The target is the OmpA-like domain of MotY, a sodium-type flagellar protein from Vibrio parahaemolyticus serotype O3:K6.

Target sequence: YSFEDIAFTILHYERQGDQLTKASKKRLAQIADYVRHNQDIDLVLVATYTDSTDGKSESQSLSERRAESLRTYFESLGLPEDRIQVQGYGKRRPIADNGTPIGKDKNRRVVISLGRTQ

Starting minibinder: GFFSDEELEELDNLIVRAVRKLAPADQKFDVFMFPDEEKNEIEFIVAQTTRGMSKEEKKKIMKELKKAVKEVIEKFKKKKKSDTKVTFRVFLL

The two are predicted to dock like this:
């Protein structure tokens, strides 16, 4: 994978719980492998989001748990804590219509961006 | 003092809207907001894809993003009369 292919990735969650889809789990492993083999990656940025199913407080808590789970995942691969920044946004910043099942699927996401030293 | 949760959400929405207006239709972006209440600081990071852009196009969008984000921050801090340190970085991907 080139940097351009991997540096901005959207992953999706199953409709219930904290589980990424099977395809997103595979993609996450590819991101992790890329970071491990590319020393010029100096920051992993993770933003997590929910759909609008739950209230603001519940959505915020869920997204925070998702963000912390991903931080733990990257740390378990040997990435230093200071190279990983994570944040949960709850149901803020929808990218699709929460009034449709497909739109909700798109909103239940994590965005991973890779910063690199130029 | 530090911004309330409502003020943080307002600022975040303003930054996201400003970046969205500049984002080309065939590109993607996200905005990361990292508040640190203990330090009275907020860092924003804008990640913007630039697939297929020339060096000149990348320079232009970098300048436009920095200008737009800076203007939102300055206006918001003035409106709220806030001393919170708000910084930002832009990553072109």
């Amino acid at each position: 994978y080139s940097f351009e292919d991997i540096a901005f990735t959207i992953l999706h969650y199953e409709r219930q719980g904290d589980q990424l889809t099977k395809a997103s789990k595979k993609r996450l492993a590819q991101i992790a492998d890329y970071v491990r083999h590319n020393q010029d990656i100096d920051l992993v940025l993770v933003a997590t989001y929910t759909d609008s199913t739950d209230g603001k407080s519940e959505s915020q808590s869920l997204s925070e748990r998702r963000a912390e789970s991903l931080r733990t995942y990257f740390e378990s691969l040997g990435l230093p804590e200071d190279r990983i920044q994570v944040q949960g946004y709850g149901k803020r910043r929808p990218i699709a219509d929460n009034g449709t099942p497909i739109g909700k699927d798109k909103n239940r996401r994590v965005v991973i961006s890779l910063g690199r030293t130029q | 003092g530090f911004f309330s949760d409502e003020e943080l959400e307002e600022l975040d929405n303003l930054i996201v809207r400003a970046v969205r207006k500049l984002a080309p239709a065939d590109q993607k972006f996200d905005v990361f907001m990292f508040p640190d209440e203990e330090k009275n600081e907020i860092e924003f990071i804008v990640a913007q894809t630039t697939r297929g852009m020339s060096k000149e196009e990348k320079k232009k969008i970098m300048k436009e993003l920095k200008k737009a984000v800076k203007e939102v921050i300055e206006k918001f801090k003035k409106k709220k009369k806030s001393d919170t340190k708000v910084t930002f970085r832009v990553f072109l991907l």

All structures and outcomes below are a model's predictions, plausible but untested by experiment.

## Mutant 1: F32L

Does F32L, in the binder's first strand, make it less effective at binding?

Prediction: No, more effective. Phe32 rests against the target's Leu45, Val46, Ala47 and Ser113, while leucine keeps only Leu45 and Ala47. Some packing disappears elsewhere, and binder Arg89 gains a hydrogen bond to target Gln85. A smaller hydrophobic side chain may sit more comfortably against these strands. F32L joins the parent sequence, the best design so far, on which each new mutant is built.

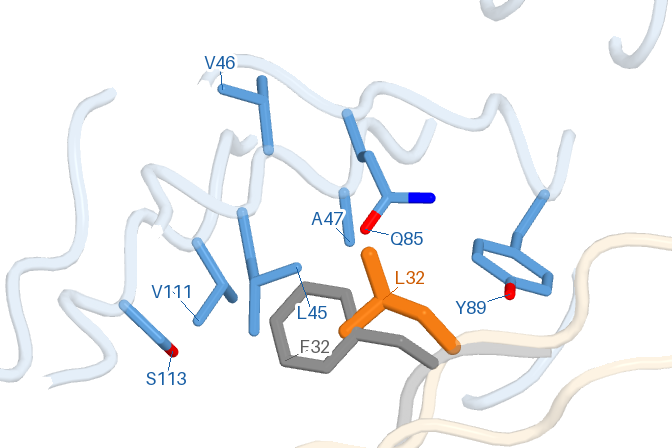
F32L, with the old side chain gray, the new one orange, and target residues including Leu45, Val46, Ala47 and Ser113 blue. These views use one predicted model apiece and draw its polar contacts as dashes; some don't hold up in repeat predictions, and the text doesn't count them.

## Mutant 2: M33Q

Is the M33Q variant, one position along the strand, the better binder?

Prediction: No, comparable, so the parent sequence stands. Met33 makes backbone hydrogen bonds to the target's Gln87 and Tyr89. Glutamine keeps only the bond to Tyr89 but also packs against that residue, apparently an even trade.

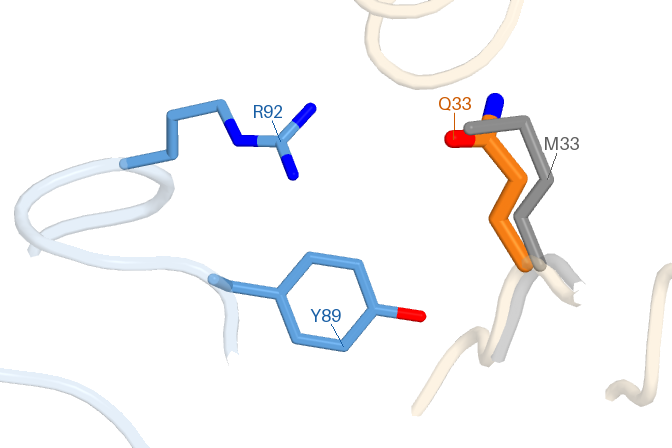
M33Q beside target Tyr89 and Arg92.

## Mutant 3: L92T

What does L92T, in the third strand, do to the interaction?

Prediction: Nothing notable, and leucine stays. Leu92 only grazes target Gln118, so there is probably little to lose when the smaller, polar threonine makes no lasting contact.

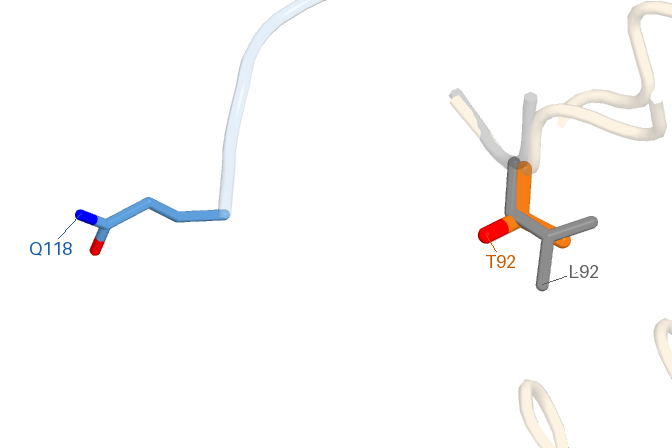
L92T near target Gln118.

## Mutant 4: D12W

Should D12W, in the first helix, be avoided?

Prediction: Not necessarily; it's neutral, and is not kept. Tryptophan exchanges a salt bridge to target Arg93 for packing against Tyr89, Arg92 and Arg93. Elsewhere, salt bridges rearrange and two hydrogen bonds vanish, so gains and losses may cancel.

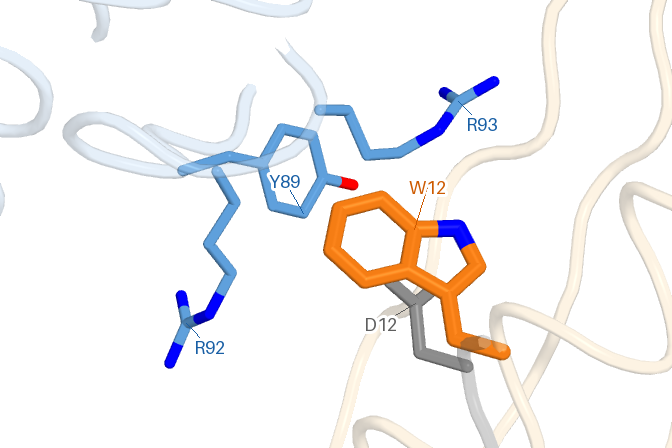
D12W with target Tyr89, Arg92 and Arg93.

## Mutant 5: R51N

Does the loop edit R51N render the binder less effective?

Prediction: Yes, less effective. Arg51 lies against target Glu4 and hydrogen-bonds to its backbone, whereas asparagine hardly reaches it. A short, neutral side chain seems a poor match for this acidic patch.

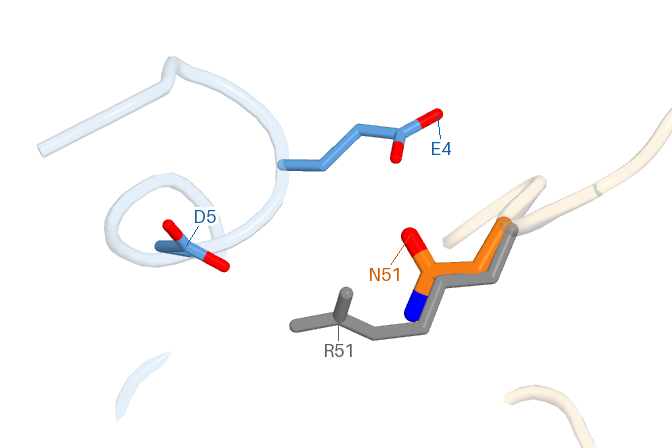
R51N beside target Glu4 and Asp5.

## Mutant 6: L92Y

Is L92Y, in the third strand, predicted to give a better binder?

Prediction: No, a worse one. Tyrosine brushes target Phe3 instead of Gln118, while binder Leu93 loses Phe3 and binder Arg89 loses its hydrogen bond. Since threonine is tolerated here, the bulky ring may be unsettling its neighbours.

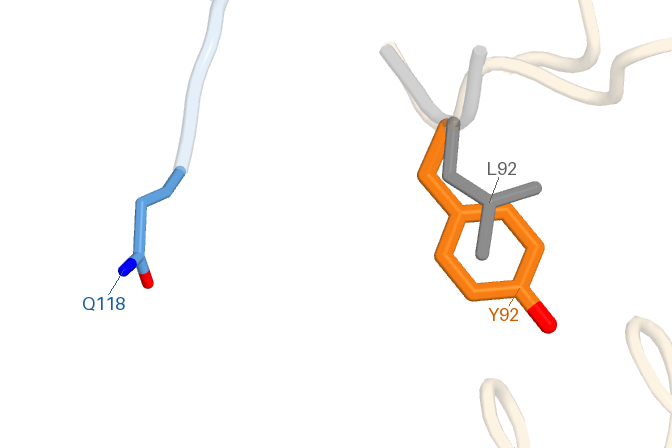
L92Y near target Gln118.

## Mutant 7: R89K

How does R89K, in the same strand, affect the interaction?

Prediction: It loosens it slightly. Lysine preserves the charge but drops the hydrogen bond to target Gln85, perhaps because it lacks arginine's reach.

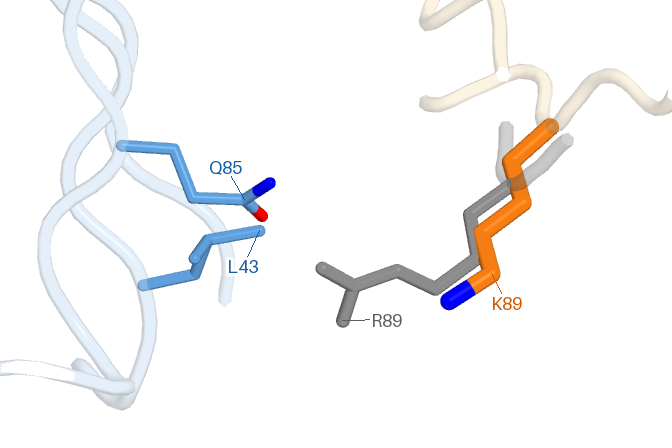
R89K with target Leu43 and Gln85.

## Mutant 8: E43N

Should a designer avoid E43N, in the second strand?

Prediction: Yes, binding drops. Glu43 only skims target Gln85, and asparagine makes no stable contact. The cost may be indirect: binder Leu32 loses the target's Leu45 and Ala47, and binder Arg89 no longer bonds to Gln85.

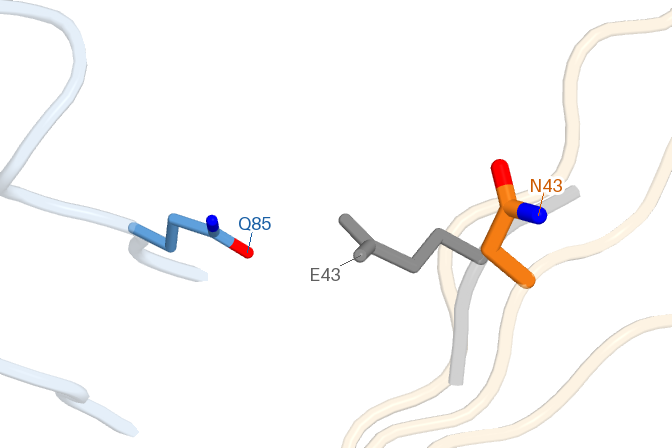
E43N near target Gln85.

## Mutant 9: F34H

Does F34H, in the first strand, leave the binder less effective?

Prediction: Yes, less effective. Phe34 covers the target's Gln85, Val86 and Gln87. Histidine contacts only Gln85, forming a hydrogen bond to it, while binder Arg51 and Arg89 lose their own hydrogen bonds. This position may prefer a nonpolar side chain.

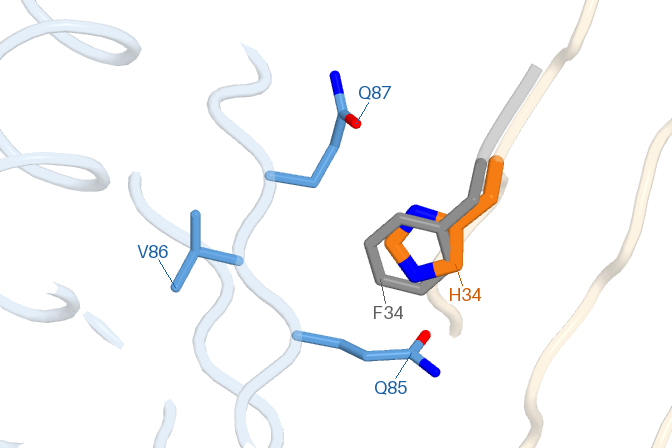
F34H against target Gln85, Val86 and Gln87.

## Mutant 10: R51K

Is the R51K loop variant the better binder?

Prediction: No, comparable, and arginine stays. Lysine gives up the hydrogen bond and packing at target Glu4, lingering at the edge of Glu4 and Asp5. Set beside asparagine's result, this suggests that positive charge matters more than those particular contacts.

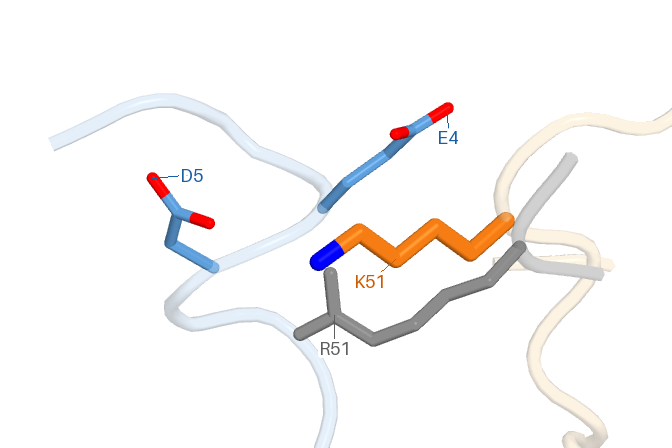
R51K beside target Glu4 and Asp5.

## Mutant 11: F91T

What happens to the interaction with F91T, in the third strand?

Prediction: It loosens a little. Phe91 lies across the target's Leu43 and Gly115. Threonine scarcely meets Gly115 and is probably too small to cover this surface.

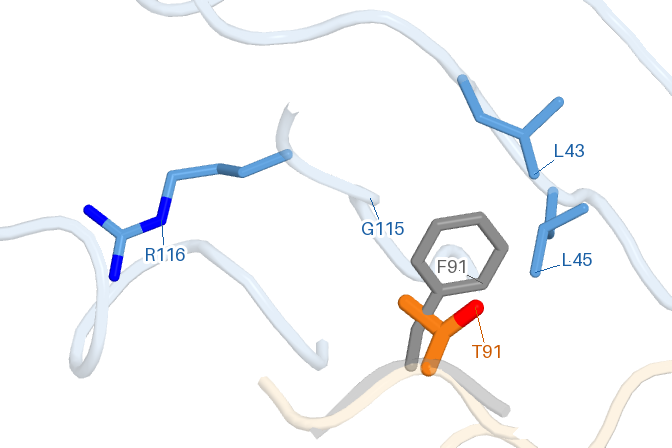
F91T with target Leu43, Leu45, Gly115 and Arg116.

## Mutant 12: L93P

Should L93P, at the binder's last residue, be avoided?

Prediction: Yes, binding falls. Leu93 nestles against the target's Phe3, Ala7 and Phe8, of which proline retains only Ala7. Proline also lacks a backbone NH, so it may distort the end of the third strand.

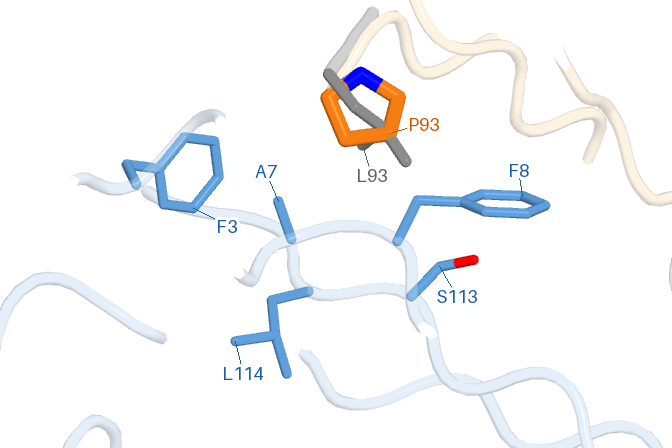
L93P among target residues including Phe3, Ala7 and Phe8.

## Mutant 13: F34L

Does F34L, in the first strand, make binding less effective?

Prediction: No, slightly more effective, and it enters the parent sequence. Leucine keeps target Gln85 but lets go of Val86 and Gln87. Binder Leu32 gains packing against Gln85 as binder Arg89 loses its bond there, and binder Val16 meets target Arg93. These exchanges don't clearly explain the small gain.

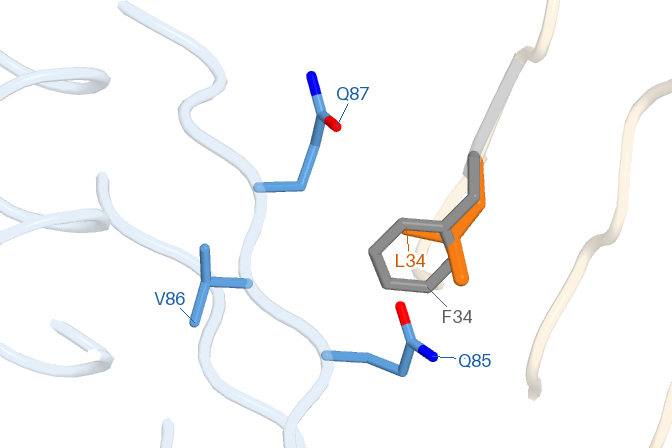
F34L against target Gln85, Val86 and Gln87.

## Mutant 14: F91Y

Is the third-strand variant F91Y expected to bind better?

Prediction: No, about equally, so phenylalanine remains. Both rings cover the target's Leu43 and Gly115, suggesting that the ring does the work and the added hydroxyl matters little.

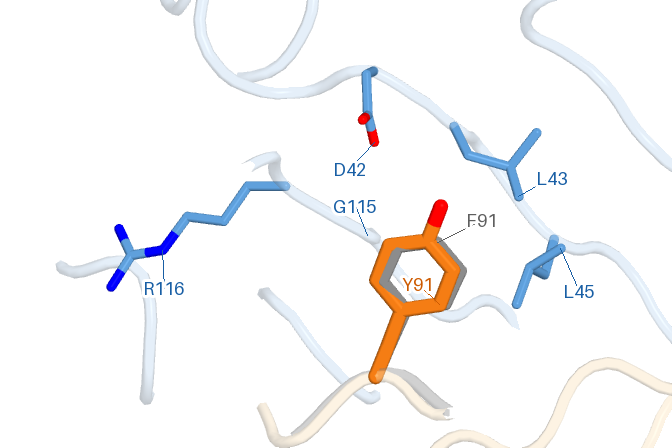
F91Y among target residues including Leu43 and Gly115.

## Mutant 15: R51H

What does the loop edit R51H do to the interaction?

Prediction: It loosens it. In the current parent sequence, Arg51 forms salt bridges with the target's Glu4 and Asp5. Histidine still touches and hydrogen-bonds to Glu4, but it is mostly uncharged and makes neither bridge, which again points to charge.

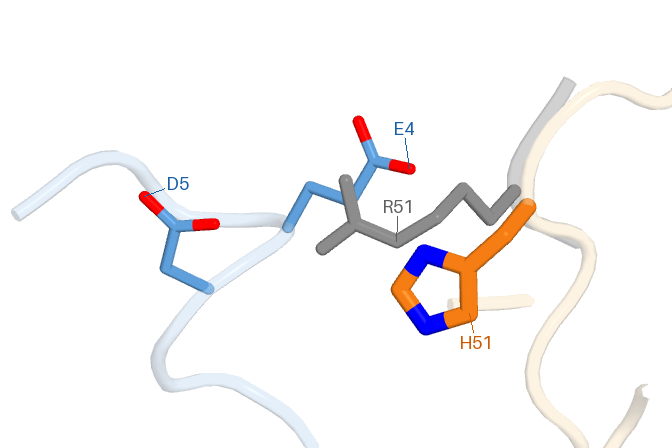
R51H beside target Glu4 and Asp5.

## Mutant 16: V16T

Is V16T, in the first helix, an edit to avoid?

Prediction: Yes, though binding drops only slightly. Threonine is shaped like valine but replaces packing against target Arg93 with a hydrogen bond. That bond may not repay the cost of taking a hydroxyl out of water.

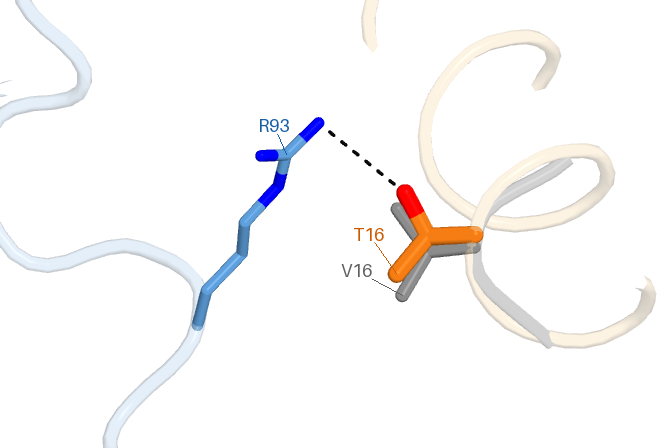
V16T next to target Arg93.

## Mutant 17: E9Y

Does E9Y, in the same helix, render the binder less effective?

Prediction: Yes, less effective. Tyrosine still leans on target Arg92, but glutamate's salt bridge to target Lys56 is gone. The missing negative charge is the likely cause.

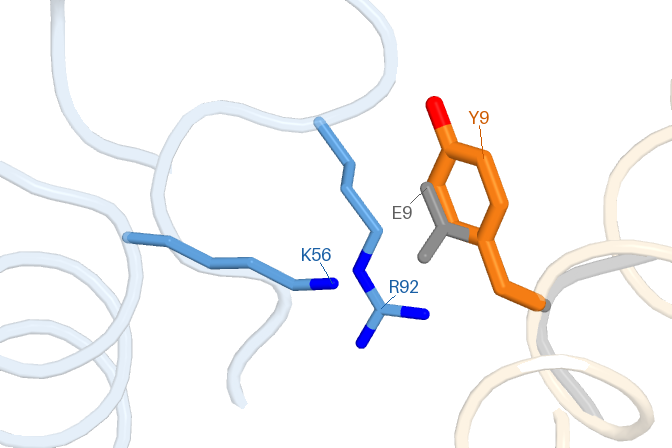
E9Y with target Lys56 and Arg92.

## Mutant 18: D30E

Is the first-strand variant D30E the better binder?

Prediction: Yes, better, and the parent sequence takes the edit. Like aspartate, glutamate packs against the target's Phe8 and Val111, hydrogen-bonds to Tyr49 and forms a salt bridge with Arg93. It also reaches target Ala47, so the extra methylene seems to add packing without sacrificing a polar partner.

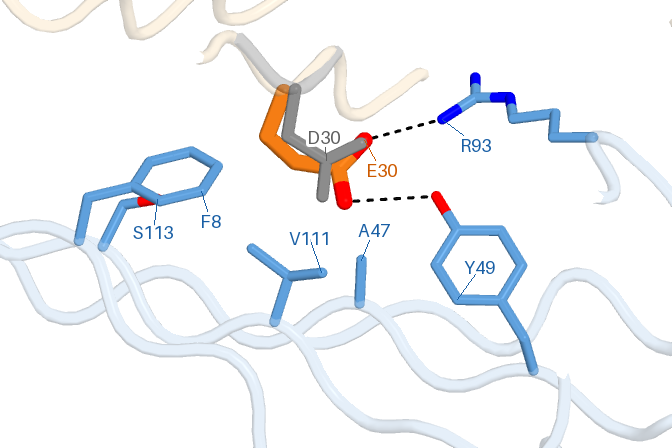
D30E among target Phe8, Ala47, Tyr49, Arg93, Val111 and Ser113.

## Mutant 19: L34F

How does L34F, restoring the original first-strand residue, change the interaction?

Prediction: Not notably; the interaction holds, and leucine stays. Where leucine touches only target Gln85, the ring adds Leu45, Val86 and Gln87 to no clear benefit. With Glu30 in the binder, either hydrophobic residue appears to serve.

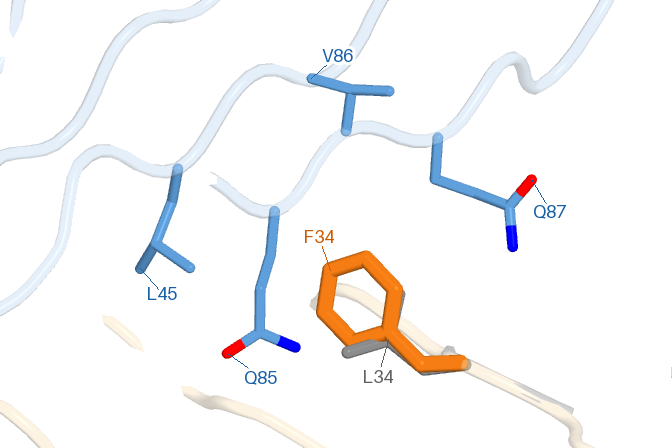
L34F against target Leu45, Gln85, Val86 and Gln87.

## The final design

The best design carries F32L, F34L and D30E. It is predicted to bind far better than the starting minibinder, and its interface is modelled with confidence.

Final sequence: GFFSDEELEELDNLIVRAVRKLAPADQKFEVLMLPDEEKNEIEFIVAQTTRGMSKEEKKKIMKELKKAVKEVIEKFKKKKKSDTKVTFRVFLL

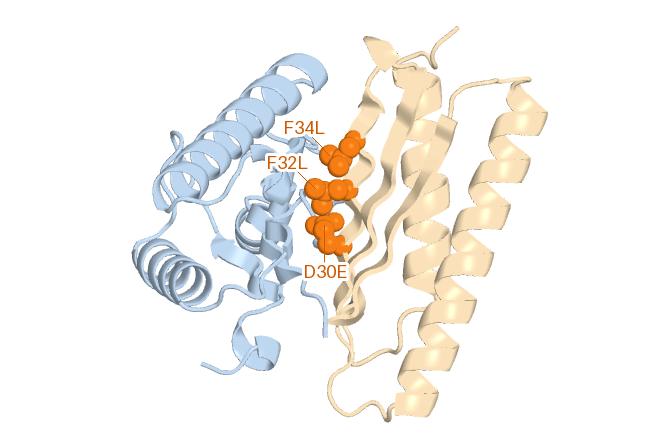
The final complex, with the target pale blue, the binder pale orange, and the side chains from D30E, F32L and F34L as orange spheres.

## What MotY wants from a binder

The predictions favor an interface built around the binder's first strand, where Val31 and Met33 make backbone hydrogen bonds to the target. On that strand they favor glutamate at position 30, combining packing with bonds to target Tyr49 and Arg93, along with leucine at 32 and leucine or phenylalanine at 34.

Around this strand, they favor complementary charges: an acid at binder position 9 for target Lys56, and arginine or lysine at 51 for target Glu4 and Asp5. Nonpolar contacts complete the modelled site, with binder Val16 against target Arg93, an aromatic ring at 91 over target Leu43 and Gly115, and binder Leu93 beside target Ala7 and Phe8.

The predictions argue against removing the binder's charges at 9, 43 or 51, and against histidine at 34, tyrosine at 92 or proline at 93. Threonine at 16 or 91 and lysine at 89 carry smaller computed penalties. Extra contact alone is an unreliable guide, since larger rings at 12 and 34 touch more of the target without improving predicted binding.